# A helical minibinder and a DUF4440 protein, replacement by replacement

Let's begin with a tyrosine. It sits on a loop of our target, a DUF4440 domain-containing protein from Bacillales, and side chains from the second and third helices of a 73-residue minibinder gather around it.

Here is the target: MSDDKEKILAVYQRINEAMVNKDTEMLDNIFNDNHKFLHMNGYQQSKQEWLEQIENEEMKYFKTMPQKITVTFNGNTAILICDNKIDARIYGIRNTWSMKVRMYFEKRGEEWFPVRASESTSI

And here is the starting binder: ISEEIEKMIEKYAKKAYKLYQEIGITEKSLNSIIEYFKKQFEFFKNSKNYKERFQFLLNLFVESLKIKKRKLQ

In silico complex, binder last:
Amino acid sequence: MSDDKEKILAVYQRINEAMVNKDTEMLDNIFNDNHKFLHMNGYQQSKQEWLEQIENEEMKYFKTMPQKITVTFNGNTAILICDNKIDARIYGIRNTWSMKVRMYFEKRGEEWFPVRASESTSI
Amino acid sequence: ISEEIEKMIEKYAKKAYKLYQEIGITEKSLNSIIEYFKKQFEFFKNSKNYKERFQFLLNLFVESLKIKKRKLQ
Repeated sequence: MSDDKEKILAVYQRINEAMVNKDTEMLDNIFNDNHKFLHMNGYQQSKQEWLEQIENEEMKYFKTMPQKITVTFNGNTAILICDNKIDARIYGIRNTWSMKVRMYFEKRGEEWFPVRASESTSI
Repeated sequence: ISEEIEKMIEKYAKKAYKLYQEIGITEKSLNSIIEYFKKQFEFFKNSKNYKERFQFLLNLFVESLKIKKRKLQ
């Protein structure tokens, strides 16, 4: 149980680090091709759109500062919820955004993988 | 600029104007905010999903003002 939680937290940490480092290859490997990124106000990005916007710096991440992380389990699935302060310039507007991030995980063998969608809403 | 986009700009510009006044930034007129949003739209109008992306930008702009207001309190 705590080992599974630590694995999920490590995956989430790798995602945040890849965002800051503009490591779109790592992000491409972590998320499956059908993964959707759901933003406030209903804007939905495909994985390809999100990676393209990171690569071209329309979505530029400078730092993430997770404030609170909870992980809830249901068998081989889990939901991570993070209150995350994200220093980012999005479409030319830079701020430290207070975001509630919801991410779904599925265990396959000994590893945990993000699945379906990631949701971000402002706090 | 379509009627739909103009209505969207007006809606968000009014929100931004109110927030500017609450923060004490009085040099921003409603018309200046509308003109600024129209200029920003020019960067989106030729993209796929331009309406959703532009609305996301307008939301972020308003949210940035809400954040600034909270820091003053």

That tyrosine is target Y91. Helix 3 of the binder runs past it, from the target's N41 and Y43 at one end of the site to its I93, N95 and W97 at the other. Every structure and outcome we discuss is a computed prediction, and none has been checked by experiment. Each round alters the best design so far, which we call the reference.

## Q55->S + S64->W

We start with Q55->S + S64->W, which scores below the reference. On helix 3, binder Q55 grazes target N41, while binder S64 lies just within reach of target I93, N95 and W97. The variant cannot be placed reliably. Tryptophan may be too bulky here, but we cannot separate the two replacements.

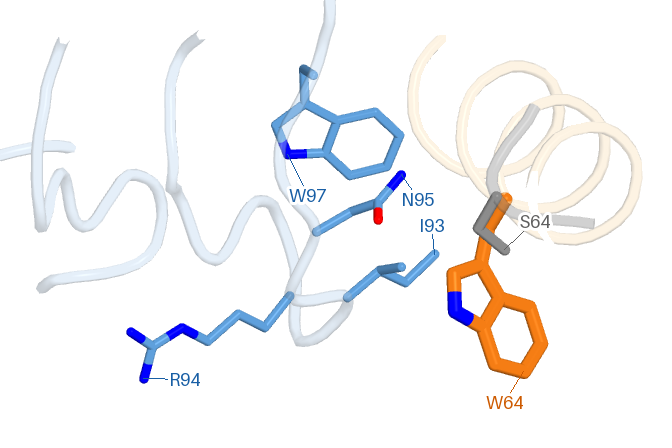
S64->W is shown with the old side chain in gray, the new one in orange, and target I93, R94, N95 and W97 in blue. The close-ups each come from a single predicted structure, whose polar contacts are dashed; the text goes by what most predictions agree on, which may be fewer bonds.

## L60->F

For L60->F, the predicted effect is strongly negative. The leucine, on helix 3, nestles against target I90 and W97; with phenylalanine, no dependable binding arrangement emerges. Both are hydrophobic, so the likely difficulty is the ring's size and rigidity.

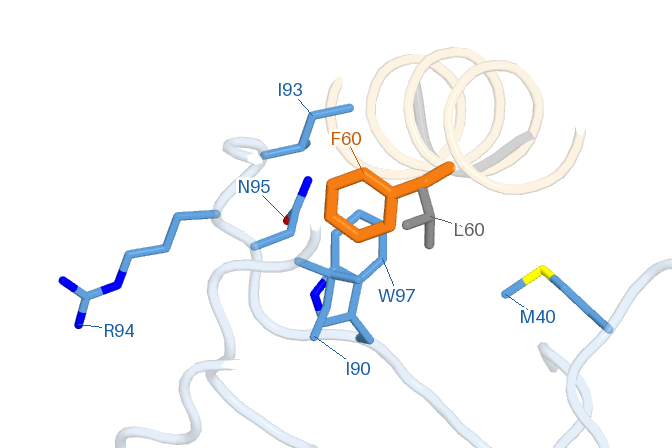
L60->F is overlaid on the reference pose, near target M40, I90, I93 and W97.

## F56->L

F56->L scores above the reference and takes its place. The phenylalanine, on helix 3, touches target H39, M40, Y43, M59, I90 and Y91, whereas leucine meets H39, N41 and Y91. Meanwhile, binder Q55 and the backbone of binder E52 gain hydrogen bonds to target N41, and binder E63 reaches target W97, though binder N59 eases away from N41. A smaller side chain may let the helix settle differently.

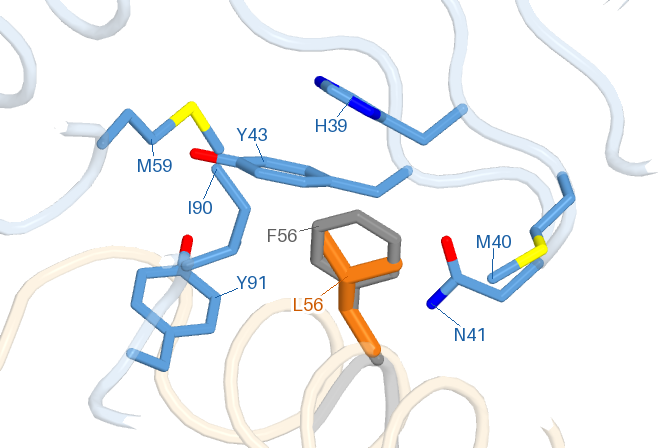
F56->L appears among target H39, M40, N41, Y43, M59, I90 and Y91.

## L56->A

With L56->A, the design falls far below the reference. Leucine rests against target H39, N41 and Y91, and the alanine variant has no trustworthy placement. A lone methyl group presumably leaves too much of that space empty.

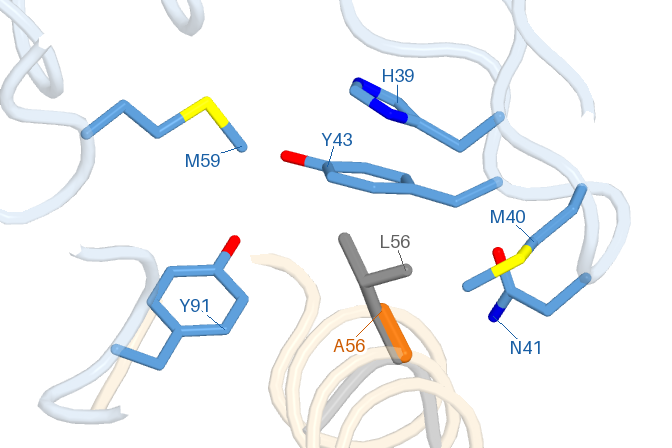
L56->A is superimposed on the reference pose beside target H39, N41 and Y91.

## L57->Y

The predicted effect of L57->Y is large and positive, and we carry it forward. Before and after, this helix 3 position lies against target Y91 and I93, so the partners alone do not explain the gain. Plausibly, a flat aromatic ring covers them more fully than leucine does.

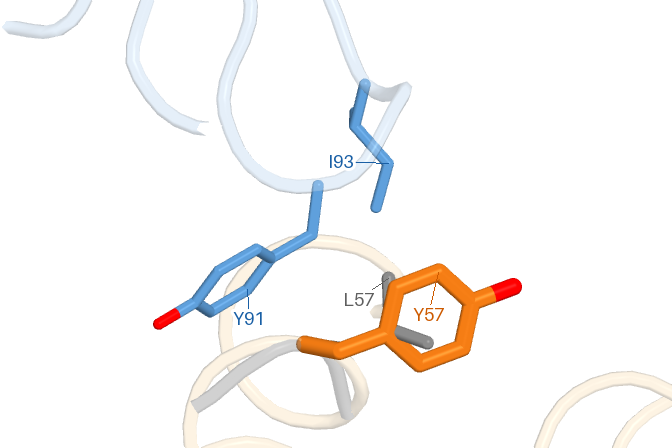
L57->Y is drawn with target Y91 and I93.

## S64->Y

S64->Y scores far below the reference. Serine only brushes target I93, N95 and W97. Tyrosine presses against I93 and N95, but binder I67 loses its contact with target N95. The ring may crowd this end of the helix, making its own contacts at a neighbor's expense.

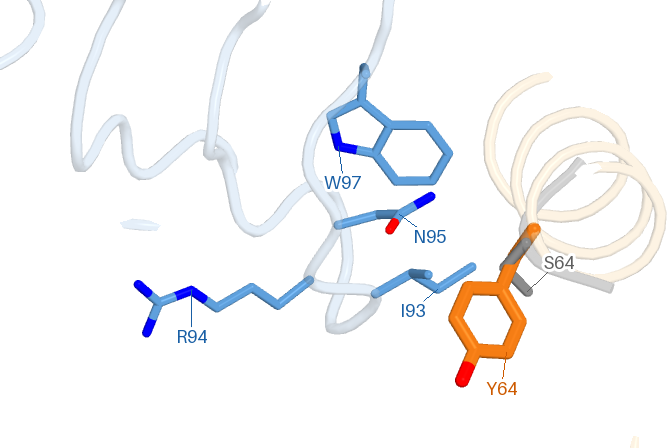
S64->Y is seen beside target I93, R94, N95 and W97.

## L56->S

L56->S has a strongly negative predicted effect. In the current reference, leucine leans on target H39 and Y91; with serine, the binder's position becomes uncertain. A short polar group is probably a poor substitute for hydrocarbon against those rings.

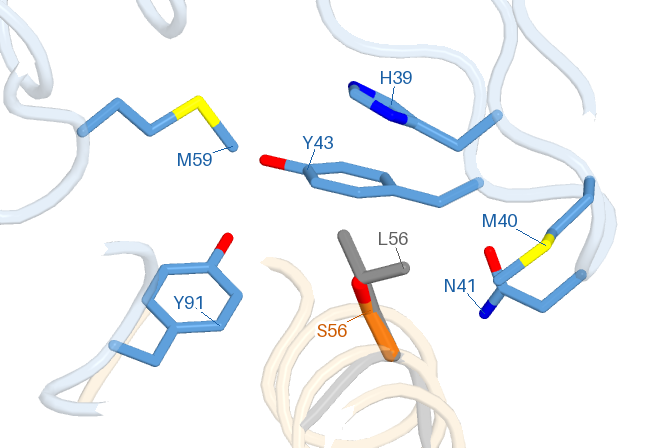
L56->S is laid onto the reference pose near target H39, Y43 and Y91.

## F44->M

Over on helix 2, F44->M scores below the reference. Methionine still touches target Y91, as phenylalanine does. With the partner unchanged, we can only infer that a rigid ring suits the tyrosine better than a flexible chain.

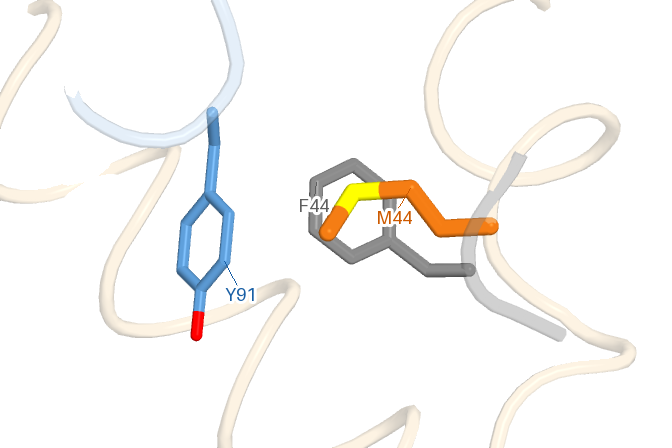
F44->M is pictured next to target Y91.

## Q55->V + Y57->R

Together, Q55->V + Y57->R land far below the reference. Valine stays against target N41 but cannot make glutamine's side-chain hydrogen bond. Arginine keeps tyrosine's partners, target Y91 and I93, and adds a hydrogen bond to the Y91 backbone. Binder L56 picks up target M40, while binder E63 leaves target W97. The missing ring, the missing bond to N41, or both could be responsible.

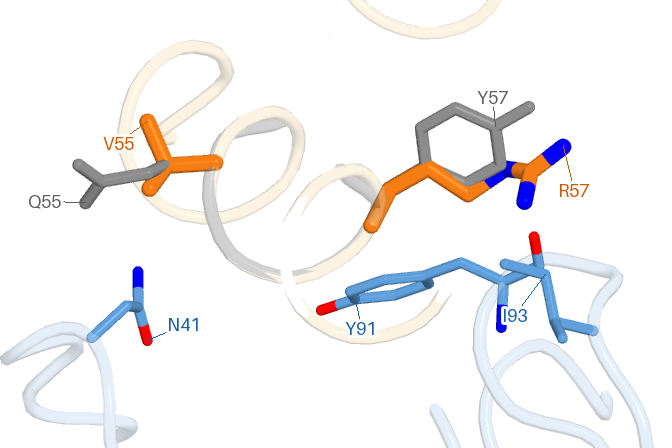
Q55->V + Y57->R are shown with target N41, Y91 and I93.

## F44->L + F61->R

The predicted effect of F44->L + F61->R is negative, by a wide margin. Position 44 loses its steady contact with target Y91, and position 61, on helix 3, goes from resting on target I93 to skimming it. Binder S64 gains a hydrogen bond to target N95, while binder Q55 loses its bond to target N41. Reduced hydrophobic contact is a reasonable explanation, though each replacement's share is unknown.

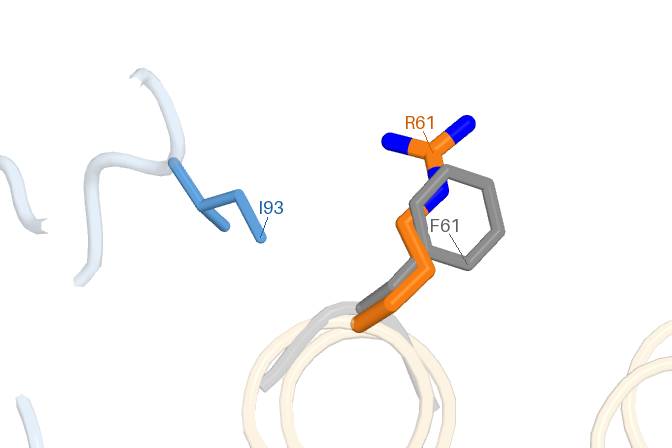
F61->R appears alongside target I93.

## K48->P

K48->P scores about level with the reference, so lysine stays. This binder loop residue only grazes target E49, and proline makes no lasting contact. The position seems to contribute little to the interface.

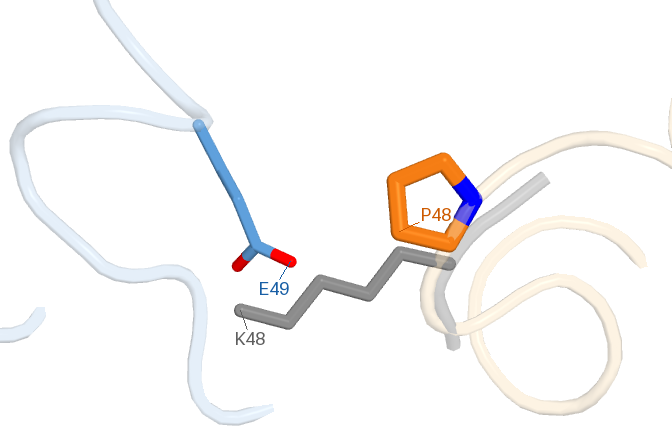
K48->P is drawn near target E49.

## F61->M

For F61->M, the predicted effect is negative. Both side chains sit against target I93, so the contacts leave the difference unexplained. Phenylalanine may simply offer the isoleucine a broader, firmer surface.

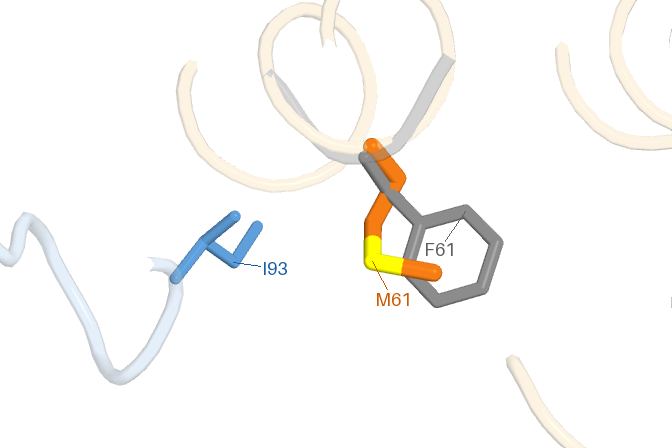
F61->M is shown beside target I93.

## Y57->F

Y57->F is essentially neutral, and the reference keeps its tyrosine. Either ring lies against target Y91 and I93. The hydroxyl therefore looks dispensable, which supports the idea that the ring accounts for the advantage over leucine.

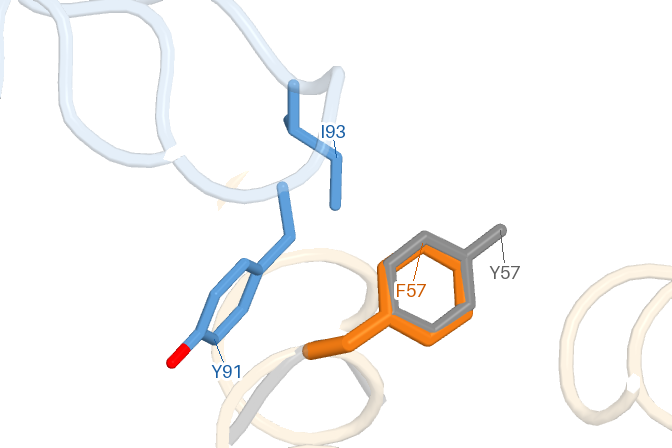
Y57->F is seen with target Y91 and I93.

## L60->W + S64->E

The pair L60->W + S64->E scores far below the reference. Beforehand, leucine fits against target I90 and W97, and serine lightly touches target I93, N95 and W97. Afterward, the complex cannot be modelled with confidence. An oversized ring at 60 would echo the phenylalanine round, but the added charge at 64 may also matter.

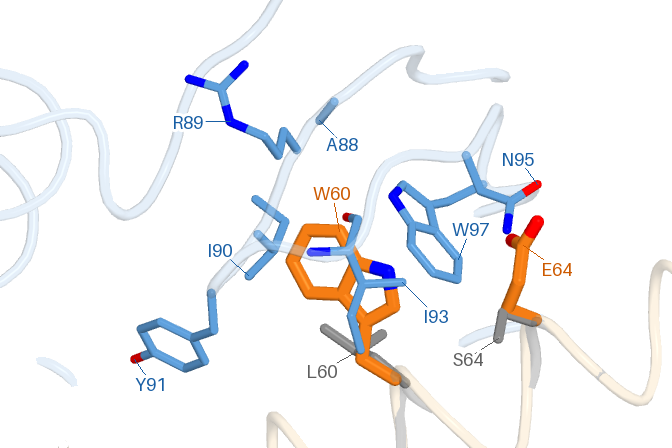
L60->W + S64->E are overlaid on the reference pose, near target I90, I93, N95 and W97.

## R53->T

R53->T makes little predicted difference, and arginine is retained. On helix 3, it forms a salt bridge with target E58, hydrogen-bonds to target Y43, and lies along Y43 and Y91. Threonine keeps only the contact with those rings, while binder N59 gains target M40. Perhaps the polar bonds are worth little in competition with water, or the new contact compensates.

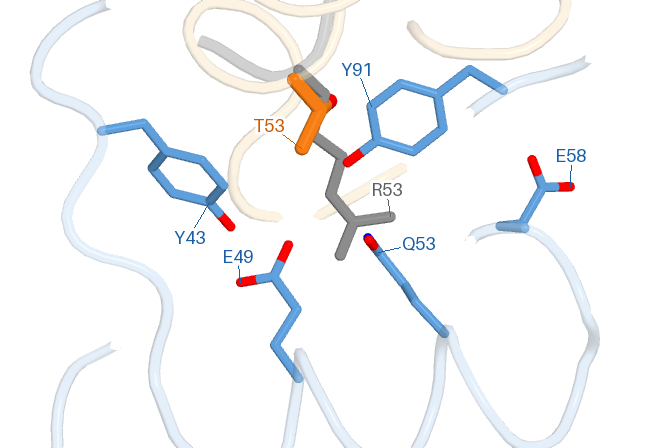
R53->T appears among target Y43, E49, Q53, E58 and Y91.

## Q55->D + N59->V

Q55->D + N59->V has a positive predicted effect, and this variant becomes the reference. Aspartate preserves glutamine's contact and hydrogen bond with target N41. A turn along helix 3, asparagine only skims target M40 and N41, whereas valine settles onto M40. That hydrophobic pairing makes chemical sense, but either replacement could be behind the gain.

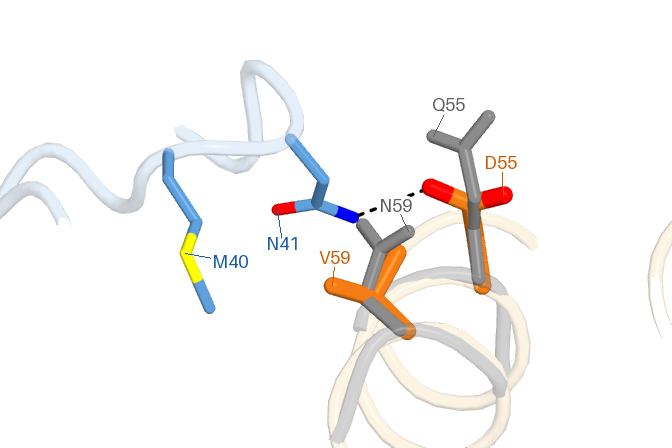
Q55->D + N59->V are pictured with target M40 and N41.

## E52->V + L56->S

With E52->V + L56->S, we drop far below the reference. Position 52, on helix 3, still touches target Y43 but loses its backbone hydrogen bond to target N41. Serine hydrogen-bonds to N41, yet of leucine's packing against target H39, N41 and Y91, only Y91 remains. Binder D55 also stops packing against target N41, and binder V59 leaves target M40. Since L56->S fares badly alone, it could account for much of this.

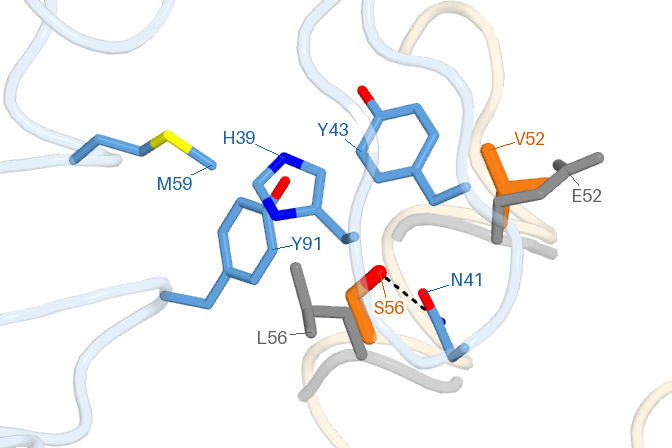
E52->V + L56->S are drawn with target H39, N41, Y43, M59 and Y91.

## What this target wants from a binder

The best design overall carries Q55->D + F56->L + L57->Y + N59->V. It scores far above the start, and its interface is predicted with confidence.

Here is its sequence: ISEEIEKMIEKYAKKAYKLYQEIGITEKSLNSIIEYFKKQFEFFKNSKNYKERFDLYLVLFVESLKIKKRKLQ

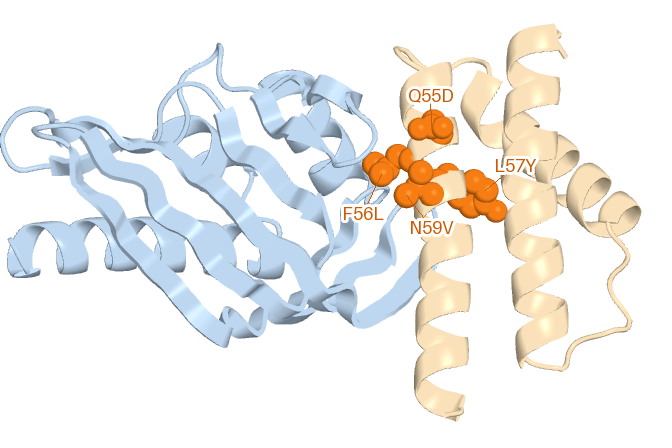
The whole final complex shows the target in pale blue and the binder in pale orange, with side chains that differ from the start as orange spheres.

So what do the predictions favor? Helix 3 carries most of the interface, with hydrophobic side chains matched to their surroundings. Around target Y91 and I93, the preference is for rings: phenylalanine at binder 44 and 61, and tyrosine or phenylalanine at 57. Leucine is favored at binder 56, against target H39, N41 and Y91, and at binder 60, against target I90 and W97.

At target N41, the favored design makes hydrogen bonds from binder D55 and the backbone of binder E52, with binder V59 on target M40 next door. Remember that D55 and V59 are supported only as a pair. Binder positions 48 and 53 tolerate the replacements tried.

Finally, the predictions argue against alanine or serine at binder 56, bulky rings at 60 or 64, and giving up the aromatics at 44, 57 or 61. They favor preserving that hydrophobic fit, even over variants that offer a new hydrogen bond.